Minibinder variants against restriction endonuclease subunit R

The target is restriction endonuclease subunit R from the FCB group: MGQDIHPKLNLPVSDFAVRKRDSKDEIFDTIRNQWLVLTPEEWVRQHMVRYLIDHLGYPAGLTAIEKGFDLNGIPYRADIVTYDHSGSALLAVECKAPGIRINQKTFDQIGQYNKVIRAHHLAVTNGLTHYCVSIGKRGQWAQADTIPAFAKHEESEGK

The starting binder is: GRSKEERGYIILMLIFIVYEEGESKREAVALGLQFVIKQKTGDNDLSYDIAKKIAEKASDEDIDKTFELAYKEKLEELHEFLEEMDKKYNQ

Predicted starting complex, target first:
């Protein structure tokens, strides 16, 4: 069985490593160094990871995928979290399969996660439509058209 | 530009992310208003200042209606309702 056609996303294409095992497509995760079953959601997640690293300059070593955390005794897992060099969270991204309509529950989920993560940028994507909010200079949230490049965070203390 | 439906989705995002992170309903509505007002001003900070004043003046009924439209995902109506709030309370 050949590889199923995975939909073209509204994200840059990367040199993904894909293989077929036990009649399932798998994709290689370069952050976690492991092969994963290539589901529609994983297709989106891997595109986002490569976009953050290869196009926006987020360091791979400061990027966590499916990071577990605890909120009031209940375990949660964030899809993608990036950090600055001091260990503070910069960005959290929630990924959904391309066929899933992003809705109120998706926004609730990333908002709840951010009580613990405390990232300054939050994004939700199904690979076709992307939403981003960022903390403004005065500490209030605002809609953002794009996720900022990693270098832009380092310029905030500028001279 | 963006359709009213697309803008409604952005408002939905702002309202629910902020509210679920722990802000008040009025602050969440203020962020939705900020987005609508920014379409005219082009300025995040000015639009937030205006939006915050509107959200503070708004009746509980208008705040509740905003959340009702958001929960029902009435995206175009949500955007239009916030435009109406801007006109109603931004004298």
């Amino acid at each position: 069985m050949g590889q199923d056609i995975h939909p073209k996303l509204n994200l840059p294409v990367s040199d993904f490593a894909v293989r077929k095992r036990d009649s399932k497509d798998e994709i290689f995760d370069t952050i976690r160094n492991q092969w994963l079953v290539l589901t529609p959601e994983e297709w989106v997640r891997q595109h986002m990871v490569r976009y953050l690293i290869d196009h926006l300059g987020y360091p791979a070593g400061l990027t966590a995928i499916e990071k577990g955390f605890d909120l009031n005794g209940i375990p949660y897992r964030a899809d993608i979290v990036t950090y600055d060099h001091s260990g503070s969270a910069l960005l959290a991204v929630e990924c959904k399969a391309p066929g899933i309509r992003i809705n109120q529950k998706t926004f609730d989920q990333i908002g709840q996660y951010n009580k613990v993560i405390r990232a300054h940028h939050l994004a939700v994507t199904n690979g076709l439509t992307h939403y981003c909010v960022s903390i403004g200079k005065r500490g209030q949230w605002a809609q953002a058209d794009t996720i900022p490049a990693f270098a832009k965070h380092e310029e905030s203390e500028g001279k | 530009g963006r359709s009213k439906e697309e803008r409604g989705y952005i408002i939905l995002m702002l309202i629910f992310i902020v509210y679920e992170e722990g802000e008040s309903k009025r602050e969440a509505v203020a962020l939705g208003l900020q987005f609508v007002i920014k379409q005219k001003t082009g300025d995040n900070d000015l639009s937030y200042d205006i939006a915050k004043k509107i959200a503070e003046k708004a009746s509980d009924e208008d705040i509740d209606k905003t959340f009702e439209l958001a929960y029902k995902e009435k995206l175009e109506e949500l955007h239009e309702f916030l435009e109406e709030m801007d006109k109603k309370y931004n004298q």

Every structure and effect on binding described here is a computed estimate, presumably reasonable but never measured.

Round 1 makes M13S/D45S in the starting binder. Met13, on helix 1, lies against the target's Phe107, Tyr131, Cys132, Val133 and Gln143, while Asp45, on helix 3, touches target Arg138 and hydrogen-bonds to Gln140. The modelled interface deteriorates sharply. The variant cannot be placed reliably, so its contacts are unknown. Losing methionine's nonpolar bulk is a likely cause, though the two edits are not separated.

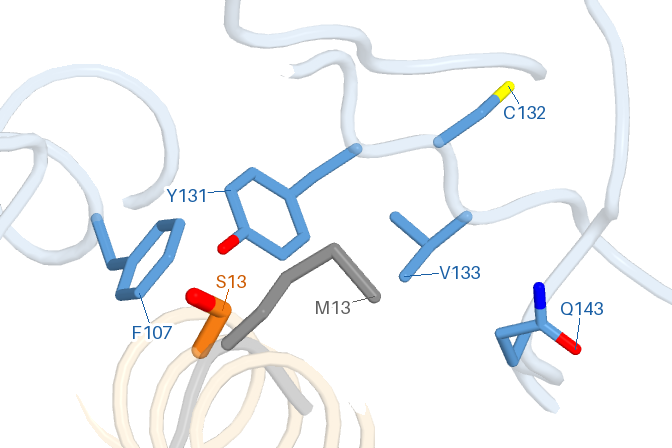
M13S is laid onto the starting pose, with the old side chain gray, the new one orange, and target Phe107, Tyr131 and Val133 among the blue residues. Only one of the repeated predictions is pictured each time, with dashes for its possible hydrogen bonds; the text follows the consensus of the predictions, so the two can differ.

Round 2 tries Y9M, again in the starting binder. Tyr9, on helix 1, touches target Ile102 and Tyr131 and hydrogen-bonds to the Ile102 backbone. The modelled interface improves greatly, and this variant becomes the current lead. Met9 gives up the hydrogen bond and rests against target Phe107 and Tyr131. A flexible thioether probably fits these aromatic rings better than another rigid ring does.

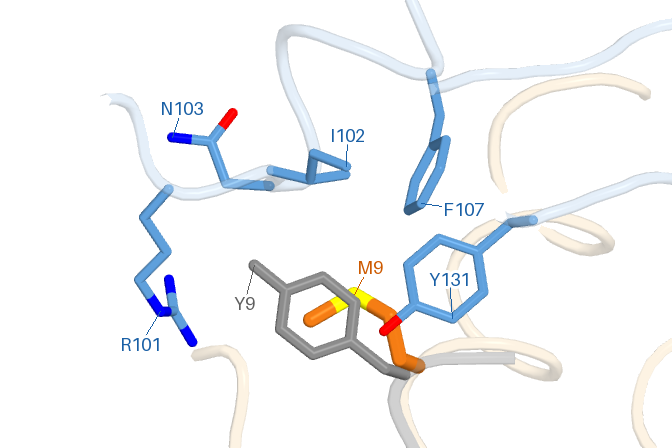
Y9M is shown with target Ile102, Phe107 and Tyr131.

Round 3 brings L14F/Y71D. Binder Leu14 contacts target Val133, Trp141 and Ala142, and Tyr71, on helix 4, meets target Gln104. The result is a large deterioration, and both edits are dropped. Phe14 trades Trp141 for target Gln143, while Asp71 hardly reaches Gln104. Crowding at the first site or lost packing at the second could be responsible.

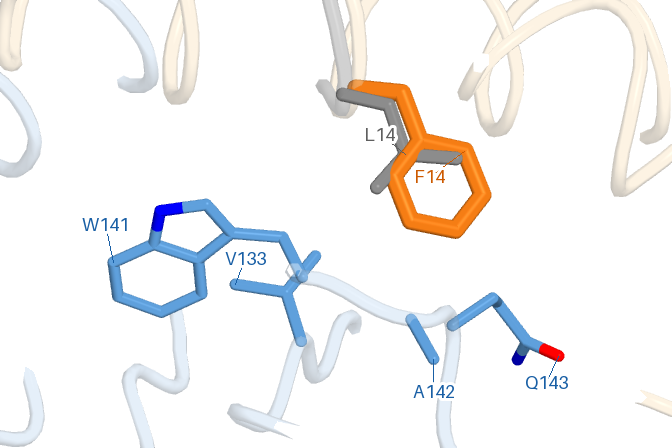
L14F is shown with target Val133, Trp141, Ala142 and Gln143.

Round 4 makes F16M/E21M on helix 1. Phe16 touches target Gln104, and Glu21 touches target Gly111 and hydrogen-bonds to Asn114 and Trp141. The modelled interface improves, and both edits enter the current lead. Met16 keeps its partner, and Met21 lies against all three of its own without the hydrogen bonds. Burying methionine may cost less than stripping water from a carboxylate, but neither edit can be credited alone.

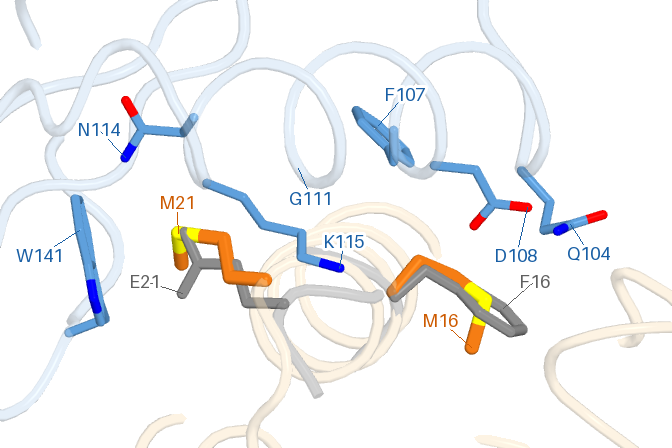
F16M/E21M is shown with target Gln104, Gly111, Asn114 and Trp141.

In round 5 the edit is E73F. Glu73, in a binder loop, contacts target Asn103 and Gln104 and hydrogen-bonds to the Gln104 backbone. The modelled interface deteriorates badly, so glutamate stays. Phe73 reaches target Ile102, Asn103 and Phe107, but the hydrogen bond is gone and binder Leu12 and Met13 lose contacts. The ring seems to replace a polar anchor while disturbing helix 1.

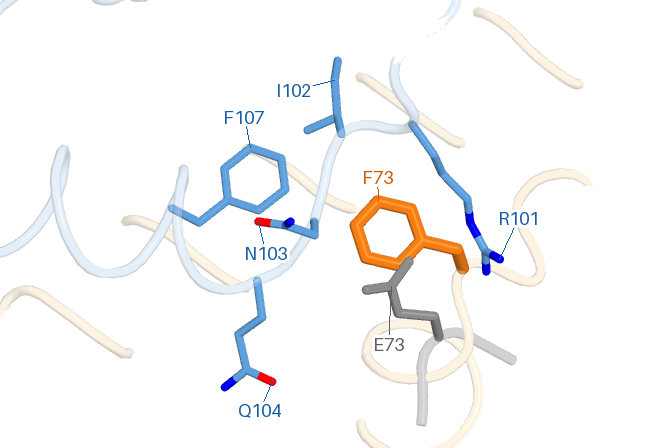
E73F is shown with target Arg101, Ile102, Asn103, Gln104 and Phe107.

Round 6 tests M13I, where the binder's methionine spans target Phe107, Tyr131, Cys132, Val133 and Gln143. A large deterioration follows, and Met13 is kept. Ile13 holds only Phe107 and Tyr131. Nonpolar character alone appears insufficient, as the shorter, branched side chain does not reach as far across the target's strands.

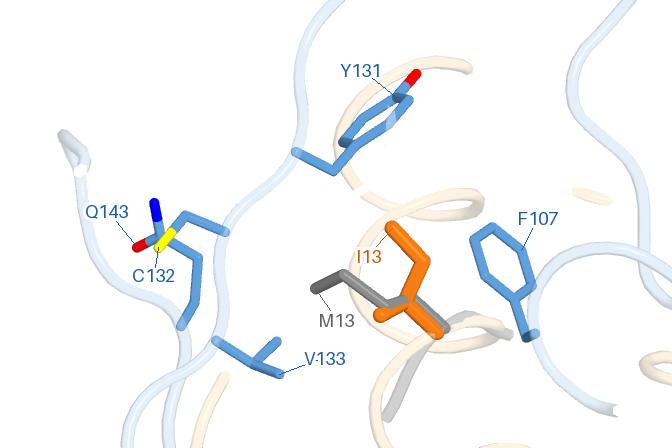
M13I is shown with target Phe107, Tyr131, Cys132, Val133 and Gln143.

Round 7 combines E20A/D45E. Binder Glu20 touches target Gly111, hydrogen-bonds to Gln112 and sits against the like-charged Asp108. Binder Asp45 meets target Arg138 and Gln140. The modelled interface is essentially unchanged, and the current lead stands. Ala20 keeps its neighbours without the charge or hydrogen bond, Glu45 only grazes Arg138, and binder Asp49 loses its salt bridge to that arginine. Relief of repulsion may offset these losses.

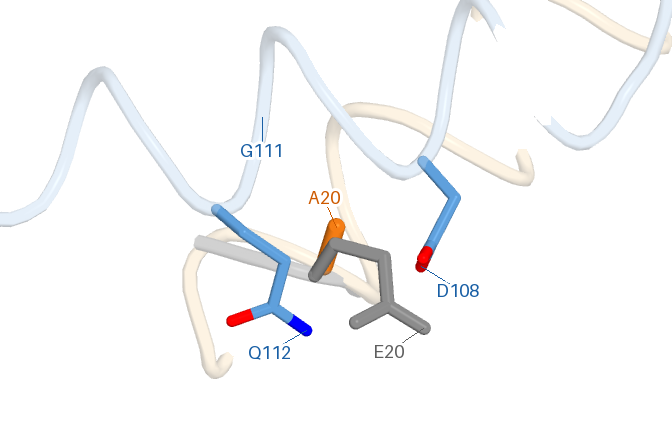
E20A is shown with target Asp108, Gly111 and Gln112.

Round 8 makes R2K/I17M. Arg2, in a binder loop, forms a salt bridge with target Asp145, and Ile17, on helix 1, contacts target Phe107, Ile110 and Val133. The modelled interface deteriorates, and neither edit is kept. Lys2 finds no stable partner, while Met17 retains those of isoleucine. The lost salt bridge is the visible change, but replacing a compact side chain with a more mobile one could also matter.

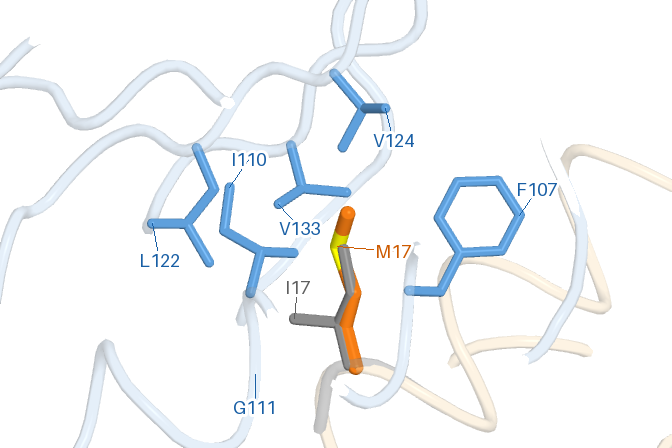
I17M is shown with target Phe107, Ile110 and Val133.

Round 9 tries R2E/L31A, changing the same partner of target Asp145 and a helix 2 leucine that leans on target Trp141. The modelled interface holds about level, leaving the current lead in place. Glu2 makes no lasting contact and Ala31 scarcely meets Trp141, but binder Gln34 gains a hydrogen bond to the Trp141 backbone. The salt bridge thus seems dispensable, or at least open to compensation.

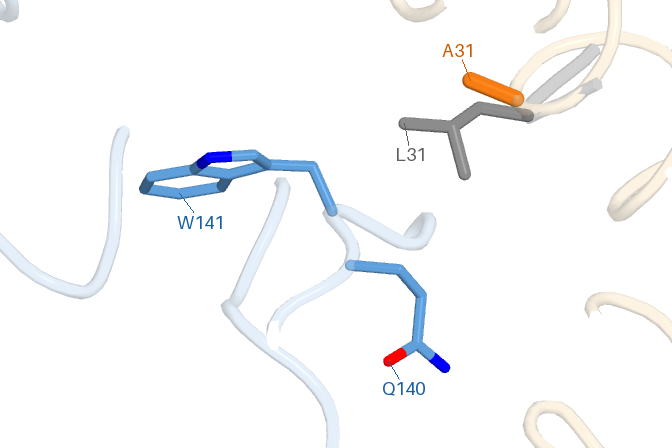
L31A is shown with target Gln140 and Trp141.

Round 10 brings E20G/L31S. Binder Glu20 still lies against target Asp108, Gly111 and Gln112, and binder Leu31 against target Trp141. This time the modelled interface improves, and the pair joins the current lead. Both new residues only skim the target. Binder Met16 gains contact with target Phe107 and Asp108, and binder Gln34 again bonds to the Trp141 backbone. Less bulk and repulsion may let these neighbours settle, although alanine at either site gave no net gain in its earlier pairing.

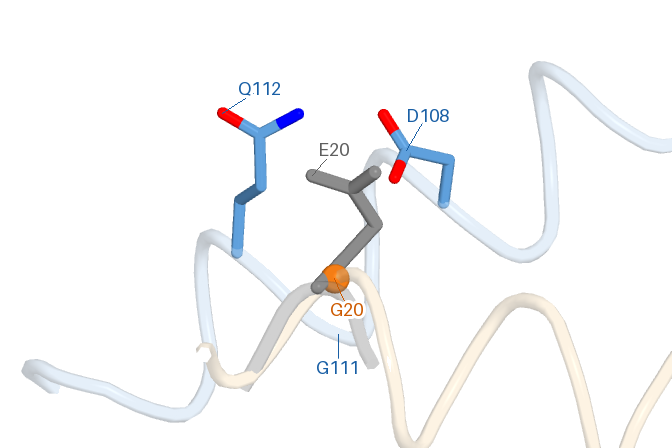
E20G is shown with target Asp108, Gly111 and Gln112.

Round 11 makes L14Y/F35S. Binder Leu14 now touches target Ala142, and Phe35, on helix 2, rests on target Gln143. The modelled interface deteriorates, and the pair is set aside. Tyr14 contacts target Val133, Trp141 and Gln143 and hydrogen-bonds to the backbone of Ala142 and Gln143, while Ser35 nearly loses its partner. The new bonds apparently fail to pay for the added bulk, the missing phenylalanine, or both.

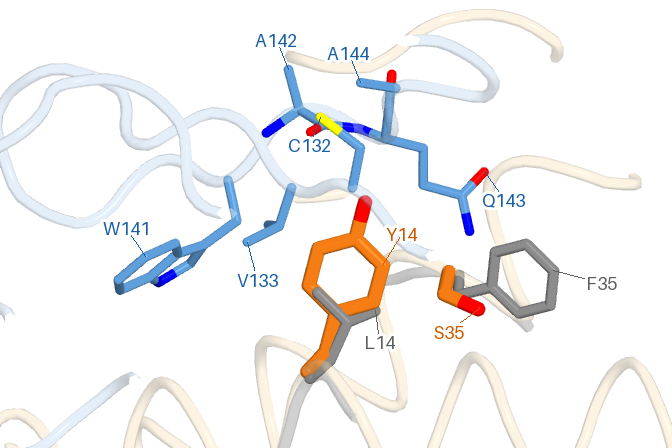
L14Y/F35S is shown with target Val133, Trp141, Ala142 and Gln143.

Round 12 tests R2Y/M13Y. Binder Arg2 pairs with target Asp145, and binder Met13 contacts target Phe107, Tyr131, Val133 and Gln143. The outcome is a deterioration, so the current lead remains. Tyr2 hydrogen-bonds to Gln143 and Asp145, Tyr13 loses Gln143, and binder Leu12 comes away from Phe107. A rigid ring may suit the methionine's site poorly, though its effect is not isolated.

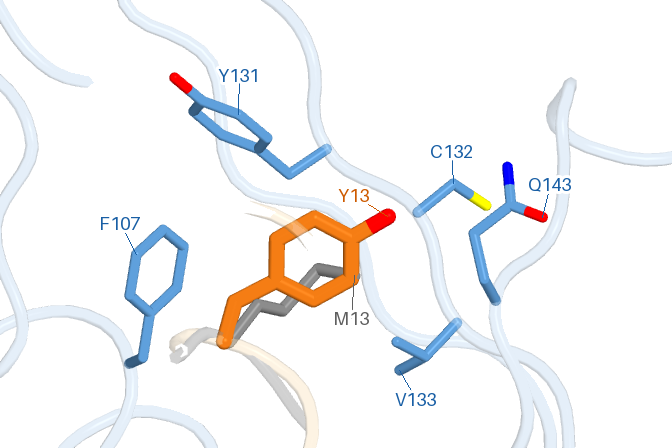
M13Y is shown with target Phe107, Tyr131, Val133 and Gln143.

Round 13 combines L14K/M21I on helix 1. Leu14 touches target Ala142, and Met21 lies along target Gly111, Asn114 and Trp141. The modelled interface deteriorates severely, and both edits are discarded. No dependable arrangement of the complex emerges, so contacts offer no explanation. A charge beside nonpolar surface and a branched residue in place of methionine are both plausible causes.

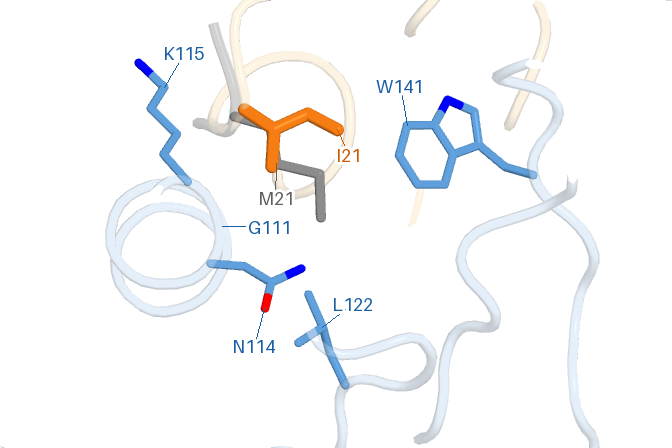
M21I is shown with target Gly111, Asn114 and Trp141.

Round 14 makes G20A/D45E. Binder Gly20 only brushes target Asp108, Gly111, Gln112 and Lys115, and binder Asp45 touches target Arg138. There is no appreciable change in the modelled interface, and the current lead is retained. Ala20 sits against Asp108, Gly111 and Gln112, and Glu45 hydrogen-bonds to target Gln140, while binder Gln34 loses its bond to target Trp141. These conservative edits seem either tolerated or mutually offsetting.

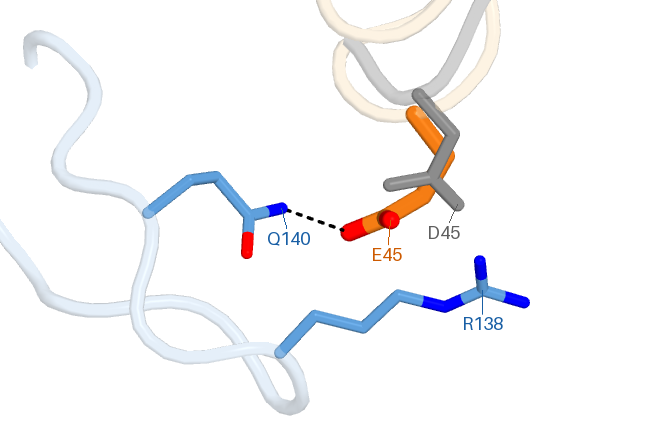
D45E is shown with target Arg138 and Gln140.

Round 15 tries L14Y alone, replacing the binder leucine beside target Ala142. The modelled interface deteriorates, and leucine stays. Tyr14 contacts target Val133 and Gln143, while binder Met13 loses Gln143 and binder Asp45 and Tyr48 leave target Arg138. Tyrosine is therefore unfavorable even with binder Phe35 present, perhaps because its ring shifts the binder on the target's strands.

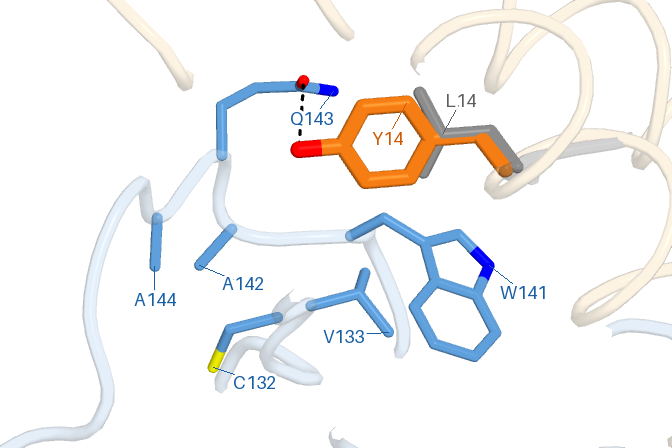
L14Y is shown with target Val133, Trp141, Ala142 and Gln143.

Round 16 makes A70F on helix 4, where the binder's alanine lies just within reach of target Gln104. The modelled interface deteriorates, and the edit is not kept. Phe70 lies against Gln104 and forms a backbone hydrogen bond with it, but binder Met13, Ile17 and Asp45 lose target Gln143, Ile110 and Arg138, respectively. A gain at the edge may come at the expense of the central fit.

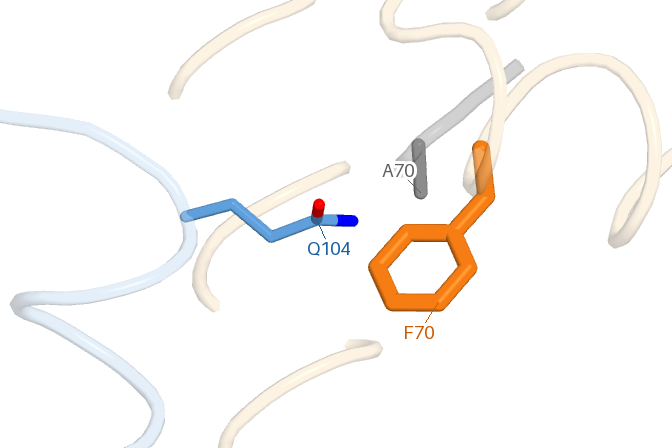
A70F is shown with target Gln104.

The best design overall is that of round 10, which carries Y9M/F16M/E20G/E21M/L31S. Its interface is confidently predicted and greatly improved over the start.

Its sequence is: GRSKEERGMIILMLIMIVYGMGESKREAVASGLQFVIKQKTGDNDLSYDIAKKIAEKASDEDIDKTFELAYKEKLEELHEFLEEMDKKYNQ

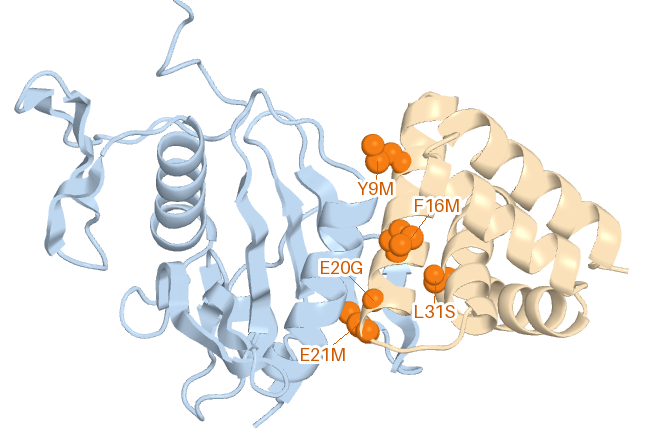
The whole final complex shows the target in pale blue, the binder in pale orange, and side chains that differ from the start as orange spheres.

The predictions favor a binder whose first helix lays a nonpolar face across target Phe107, Ile110, Tyr131, Val133 and Trp141. Methionine is best supported at binder positions 9 and 13, and is favored as a pair at 16 and 21. Binder Leu12, Leu14, Ile17 and Val18 complete that face. Small residues are jointly favored at binder position 20, opposite target Asp108, and position 31, beside target Trp141.

Around this core, the predictions favor keeping binder Glu73, which bonds to the backbone of target Gln104 and pairs with target Arg101. Salt bridges from binder Arg2 to target Asp145 and from binder Asp49 to target Arg138 appear less essential. The changes to avoid are short, branched or aromatic replacements for Met13, aromatic rings or possibly a charge at binder position 14, and phenylalanine at 70 or 73. Of these, M13I, L14Y, A70F and E73F are the firmest warnings, because each is tested alone.